The site on this yippee-like protein from Pentapetalae poses a mixed chemical problem. Methionines and aromatic rings lie beside exposed backbone and charged side chains, so a binder has to cover greasy surface without leaving polar groups stranded.

Target sequence: MGSVVNLEGKIYSCKHCRTHLALSEDIISKSFHTVNGKAYLFNKVVNISVGVHEEKMMMTGMYTVADIFCVGCGSIVGWRYETAHEKAQKYKEGKSVLQRIKISGPDGSNYGSDADDA

The starting design is a 94-residue helical minibinder: QYVELNKDQRELYNYILYNGFMVDLDEARKDEEKFYKMLDKNMRKLAQQEKRKSKKFKKFSQKELNKILEKVKEAFFLKVEKLLKEDEKEKALQ

This is the structural model for those sequences.
Amino acid sequence: MGSVVNLEGKIYSCKHCRTHLALSEDIISKSFHTVNGKAYLFNKVVNISVGVHEEKMMMTGMYTVADIFCVGCGSIVGWRYETAHEKAQKYKEGKSVLQRIKISGPDGSNYGSDADDA
Amino acid sequence: QYVELNKDQRELYNYILYNGFMVDLDEARKDEEKFYKMLDKNMRKLAQQEKRKSKKFKKFSQKELNKILEKVKEAFFLKVEKLLKEDEKEKALQ
Repeated sequence: MGSVVNLEGKIYSCKHCRTHLALSEDIISKSFHTVNGKAYLFNKVVNISVGVHEEKMMMTGMYTVADIFCVGCGSIVGWRYETAHEKAQKYKEGKSVLQRIKISGPDGSNYGSDADDA
Repeated sequence: QYVELNKDQRELYNYILYNGFMVDLDEARKDEEKFYKMLDKNMRKLAQQEKRKSKKFKKFSQKELNKILEKVKEAFFLKVEKLLKEDEKEKALQ
């Protein structure tokens, strides 16, 4: 039975469907910046499905990553690091990035351009 | 700017600069020298990989490749510096 997990505490949710994705206490870093804006690295995320594993060369080295999708609505919300080739980047393995524009914070704030979320 | 680069050189420049851009500002701040050394190494790997894949880029001499990479590095460092300043400003408002 594939039930949606309900989190308790300070919850980050899918911006589109409000499905719970992660807790503030699981944030490893708020300092990630991507071509799509700010992103947060989480130790753990829930209610996601994992896409195809792809090798990707990034500025910080080679990784194997997979897109992650909200199970509630199918929206892509970020990616998960499967492997990191650089020693300095291995702390990312098994961790997930949520794009700030794709999520709502625990206080109901939205992080995108905010033009659509008045 | 990359005004000094011809069309094909600008194509590789843009690919390297924008493909896979992702920066952890805390990591950059922690050991700036190590962070930039890693970037230089990985930019070179990416450039060599694309050189092997493309007939267009395969013709670049090593001197041309180094010229492109230096300009990418300059642009990237400026972008990271800007992000670091913005991040500091944002934290000060909190």

All structures here are modelled, and every effect on binding is a judgement computed from the predicted interface, not a measurement. Each design is made from and compared with the template, the best sequence so far.

## Design 1: V23F

With V23F, predicted affinity rises sharply. Binder position 23 lies in the loop after helix 1, where valine only makes a backbone hydrogen bond with target H33. Phenylalanine keeps that bond and also rests against target H33 and M59, probably filling space that valine cannot reach. This design becomes the template.

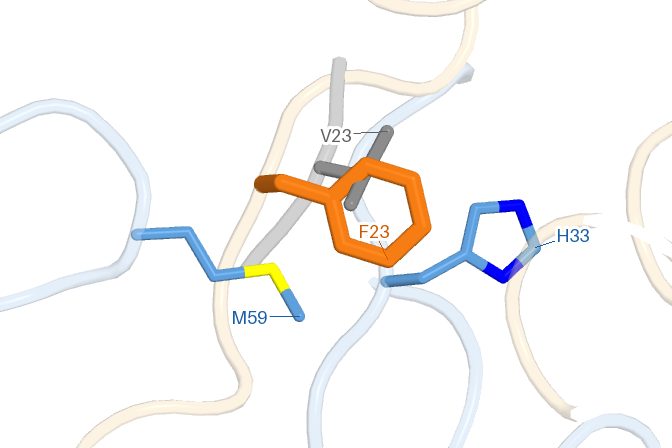
V23F with target H33 and M59, showing the old side chain in gray, the new one in orange and target residues in blue. Only one of the repeated predictions is pictured each time, with dashes for its possible hydrogen bonds; the text counts only contacts that most of the models share.

## Design 2: K79L

K79L leaves the ranking about level. The lysine, on binder helix 4, hydrogen-bonds to the backbone of target D117, while leucine finds no lasting contact. That bond seems to be worth little. The template stays.

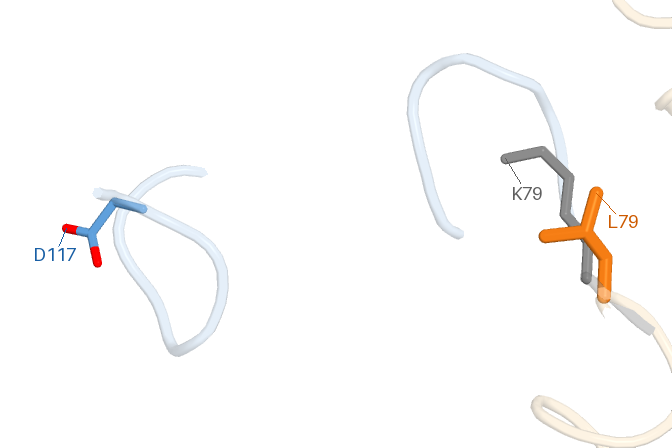
K79L shown with target D117.

## Design 3: N19D/E27S/Q49A

N19D/E27S/Q49A ranks far worse and is dropped. In the template, binder E27 hydrogen-bonds to target Q89, N19 grazes target K56, M57 and M58, and Q49 grazes target M57 and M62. The variant cannot be placed reliably, and this design alone cannot show which substitution is responsible.

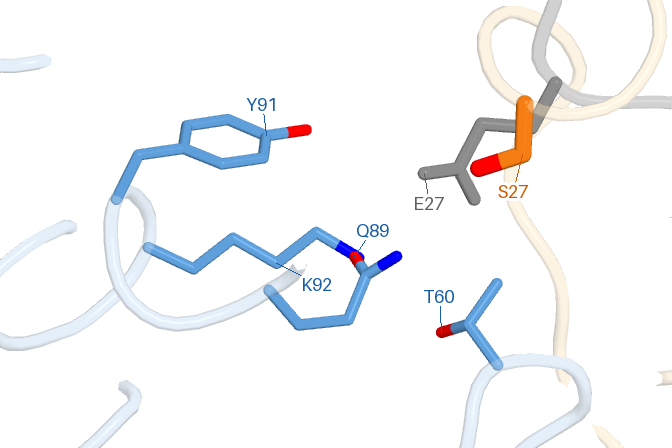
E27S with target T60, Q89, Y91 and K92.

## Design 4: F23I

Predicted affinity falls with F23I. Isoleucine preserves the backbone bond to target H33 but loses the ring's packing against target H33 and M59. Since valine also trails phenylalanine, a branched aliphatic side chain seems to lack the reach or flat face needed. The template keeps F23.

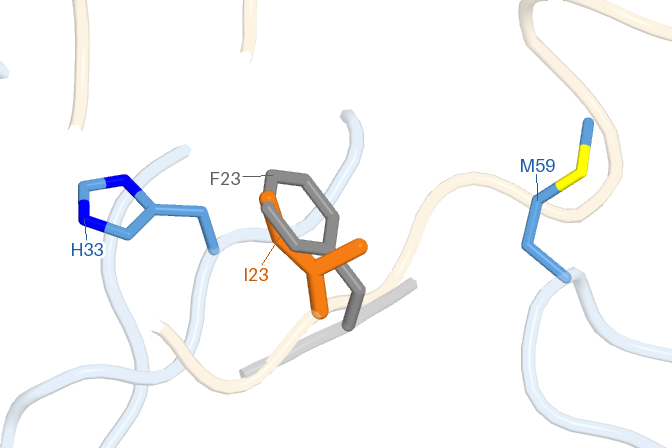
F23I beside target H33 and M59.

## Design 5: N19D

N19D alone ranks far worse and is set aside. The asparagine, on binder helix 1, only brushes target K56 to M58, yet aspartate leaves the complex without a dependable pose. This substitution could account for design 3 by itself, though such light contacts do not explain the damage.

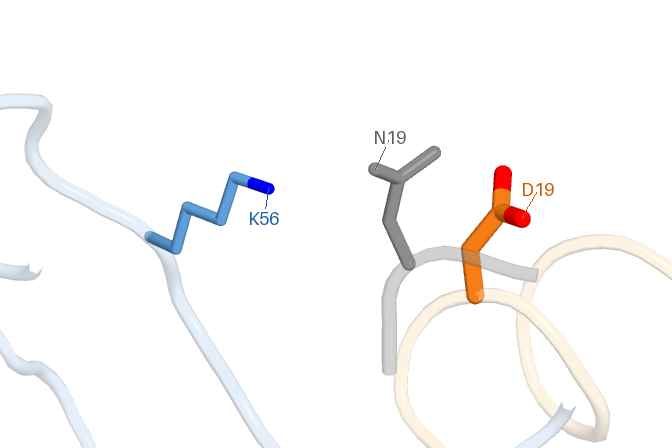
N19D shown with target K56.

## Design 6: Q49W

Q49W lowers predicted affinity. On binder helix 3, tryptophan lies against target M62, which glutamine hardly reached, but binder M43 loses touch with target M58. The bulky ring may gain its contact at the expense of the helix's fit. The template is unchanged.

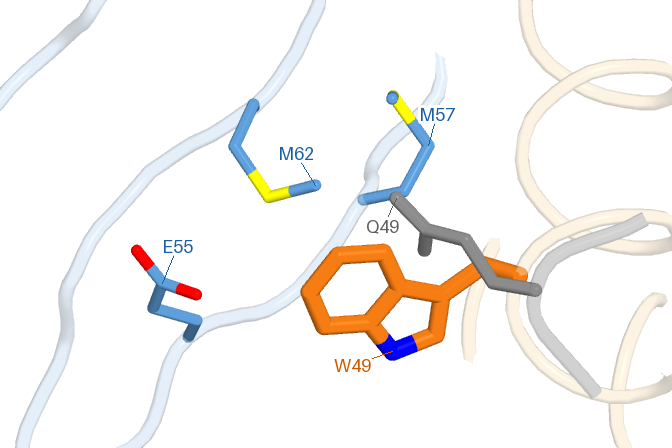
Q49W with target E55, M57 and M62.

## Design 7: F76Y

With F76Y, predicted affinity falls steeply. The phenylalanine on binder helix 4 presses against target M59, and the tyrosine variant has no trustworthy pose. The added hydroxyl plausibly lands in nonpolar surroundings with no hydrogen-bond partner. F76 stays.

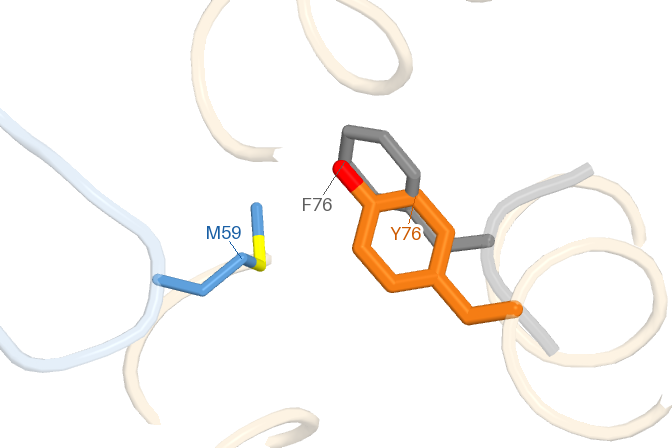
F76Y beside target M59.

## Design 8: G20P

G20P ranks far worse and is discarded. Binder G20, on helix 1, makes a backbone hydrogen bond with target M59. Proline has no amide hydrogen and restricts backbone geometry, either of which could break this pairing and explain why the variant cannot be positioned with confidence.

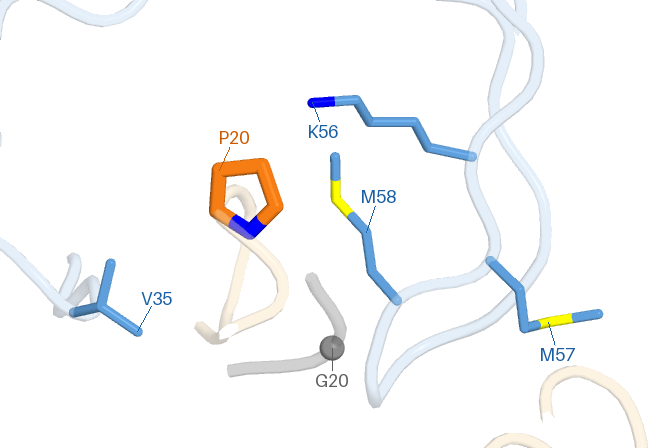
G20P, laid onto the earlier design's pose, with target V35, K56, M57 and M58.

## Design 9: Y18F/E27K/L83F

Predicted affinity drops heavily for Y18F/E27K/L83F, and no reliable pose emerges. In the template, binder Y18 skims target V35, E27 bonds to target Q89, and L83 rests on target H33. Reversing the charge at 27 or crowding the histidine could each do harm, but neither is tested alone. The template stands.

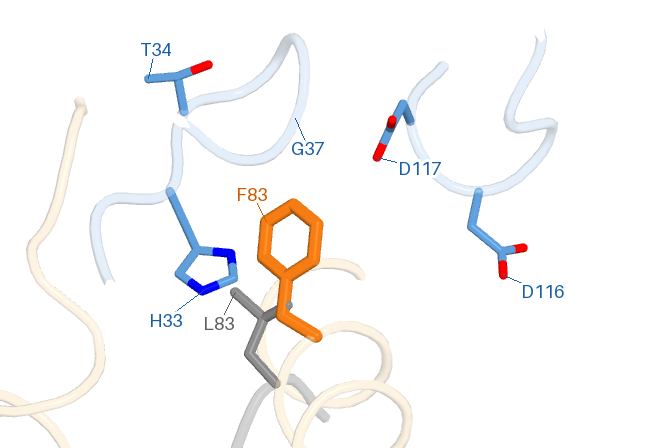
L83F with target H33, T34, G37, D116 and D117.

## Design 10: N19K

N19K also ranks far worse. Lysine gives up asparagine's faint contact with target K56 to M58, and binder M43 leaves target M58, although binder K41 gains a salt bridge to target E86. Both charges fare badly at position 19 on this template, for reasons the contacts leave unclear. N19 remains.

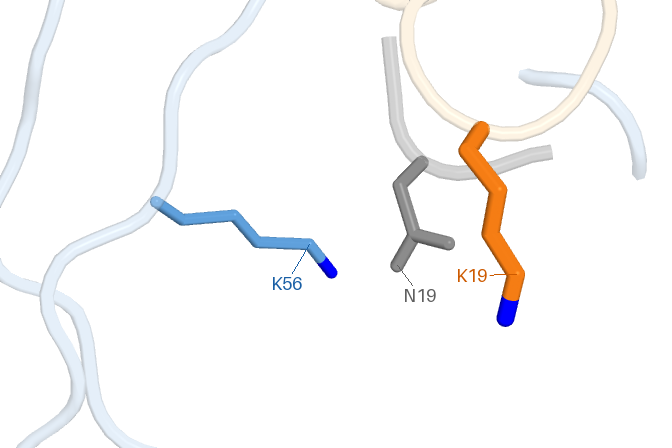
N19K shown with target K56.

## Design 11: Y18F/M22E/K79L

Predicted affinity rises with Y18F/M22E/K79L. In the binder loop, glutamate at 22 keeps methionine's packing against target M58 and W79, and adds hydrogen bonds to target T60 and Y81 and a salt bridge to target K92. Its stem seems to suit the greasy surface while its carboxylate reaches the polar groups alongside.

Binder F18 now settles against target V35, L79 gives up the bond to target D117, and K41 pairs with target E86. K79L was neutral alone, but the gain cannot be assigned to any one substitution. All three enter the template.

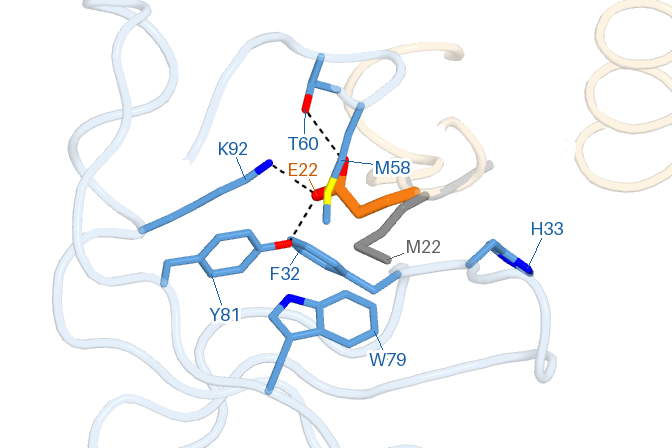
M22E among target F32, H33, M58, T60, W79, Y81 and K92.

## Design 12: E22Q/F23N/N42D

E22Q/F23N/N42D ranks far worse and is not kept. Binder Q22 retains the hydrogen bonds to target T60 and Y81 but cannot form the salt bridge to target K92. Binder N23 keeps only the backbone bond to target H33. On binder helix 3, D42 trades a hydrogen bond to the backbone of target M59 for one to G61. Losing the ring fits design 4, though all three changes may contribute.

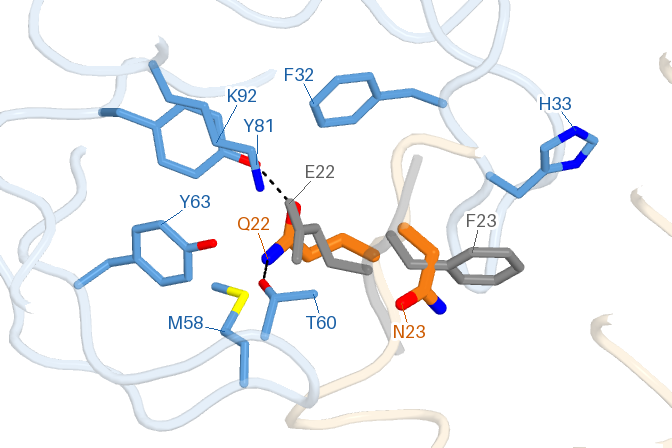
E22Q and F23N with target F32, H33, M58, T60, Y63, Y81 and K92.

## Design 13: N19D

On the current template, N19D leaves predicted affinity essentially unchanged. Binder D19 makes a backbone-mediated hydrogen bond with target K56, while binder F35 and M43 lose contact with target M59 and M58, respectively. The contrast with design 5 shows that the penalty depends on the surrounding sequence; perhaps the newer interface holds its pose more firmly. The template keeps N19.

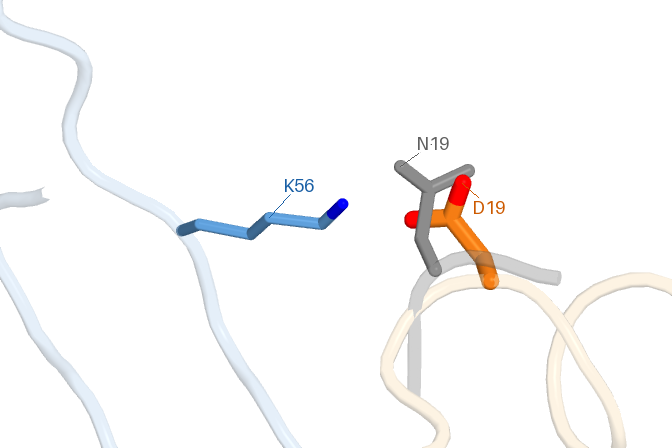
N19D beside target K56.

## Design 14: F21I/E22F/F23S

Predicted affinity falls a long way with F21I/E22F/F23S. Binder F21 had covered target H33, T34, V35 and M59, whereas isoleucine meets only target M58. Binder F22 lies on target M59, without glutamate's polar links, and S23 touches target F32 instead of packing on H33 and M59. Binder G20 also loses its backbone bond, suggesting that the whole loop is reseated. None of these is carried forward.

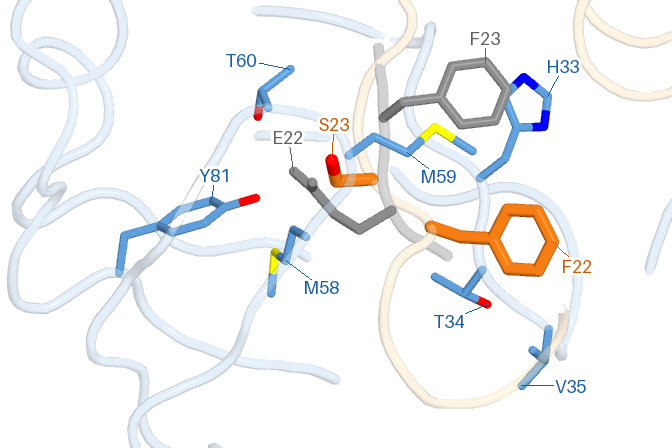
E22F and F23S with target H33, T34, V35, M58, M59, T60 and Y81.

## Design 15: F76I

F76I ranks about the same. Isoleucine still meets target M59; elsewhere, binder F23 and F35 lose that methionine while E22 gains packing on target F32 and T60. Taken with design 7, on an earlier template, this suggests that position 76 needs nonpolar character more than an aromatic ring. The template stays.

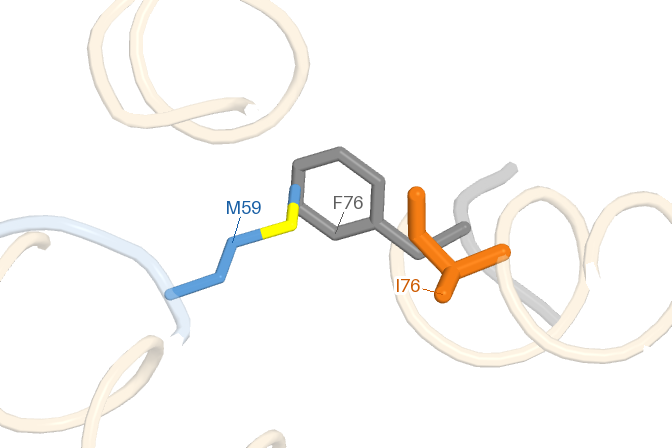
F76I shown with target M59.

## Design 16: N19Q/D26E/V80L

Predicted affinity holds steady with N19Q/D26E/V80L. Binder Q19 remains at the fringe, near target K56 and M57. On helix 2, binder E26 loses aspartate's hydrogen bond to target S31, and on helix 4, L80 loses valine's slight contact with target M59. These contacts appear dispensable, unless opposing effects cancel. The template is retained.

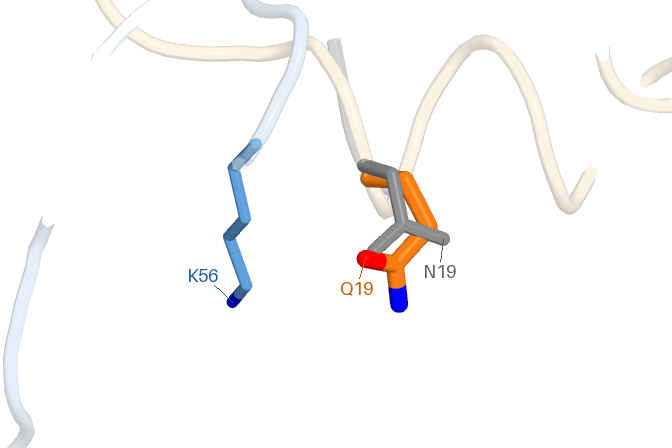
N19Q beside target K56.

## Design 17: K45R

K45R ranks far better. On binder helix 3, arginine keeps lysine's packing against target M57 and adds a salt bridge to target E86. Its longer reach and broad guanidinium probably let it serve both partners at once. Nearby, binder I16 and L17 gain contact with target M59 and V35, respectively, while F35 and F21 lose those same contacts. The substitution is kept.

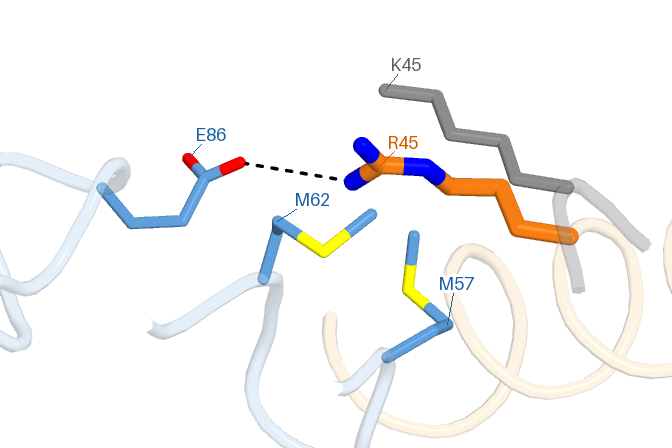
K45R with target M57, M62 and E86.

## What the target wants

The best design is design 17, V23F/Y18F/M22E/K79L/K45R, which ranks far above the start and has a confidently predicted interface: QYVELNKDQRELYNYILFNGFEFDLDEARKDEEKFYKMLDKNMRRLAQQEKRKSKKFKKFSQKELNKILEKVKEAFFLLVEKLLKEDEKEKALQ

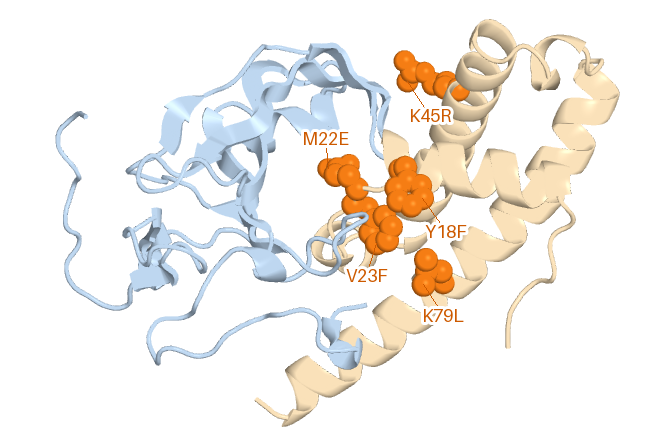
The final complex, with the target pale blue, the binder pale orange and side chains that differ from the start as orange spheres.

The predictions favor a binder that pairs its backbone with the target, through binder G20, F23 and L25 to target M59, H33 and S31. They also favor nonpolar cover around target M59, supplied by binder I16, F21, F23, L39, M43, L46 and F76. Phenylalanine is the best side chain tried at 23, while 76 accepts phenylalanine or isoleucine.

Around that core, the predictions favor long charged side chains that both pack and pair. Arginine at binder 45, spanning target M57 and E86, has direct support. Glutamate at 22, reaching target T60, Y81 and K92, is supported only in combination, as is keeping E27 near target Q89 and K92.

The modelled results argue against proline at binder 20, smaller side chains at 23, tryptophan at 49 and tyrosine at 76. Charge at 19 is a risk that depends on context, so a neutral amide is the safer choice.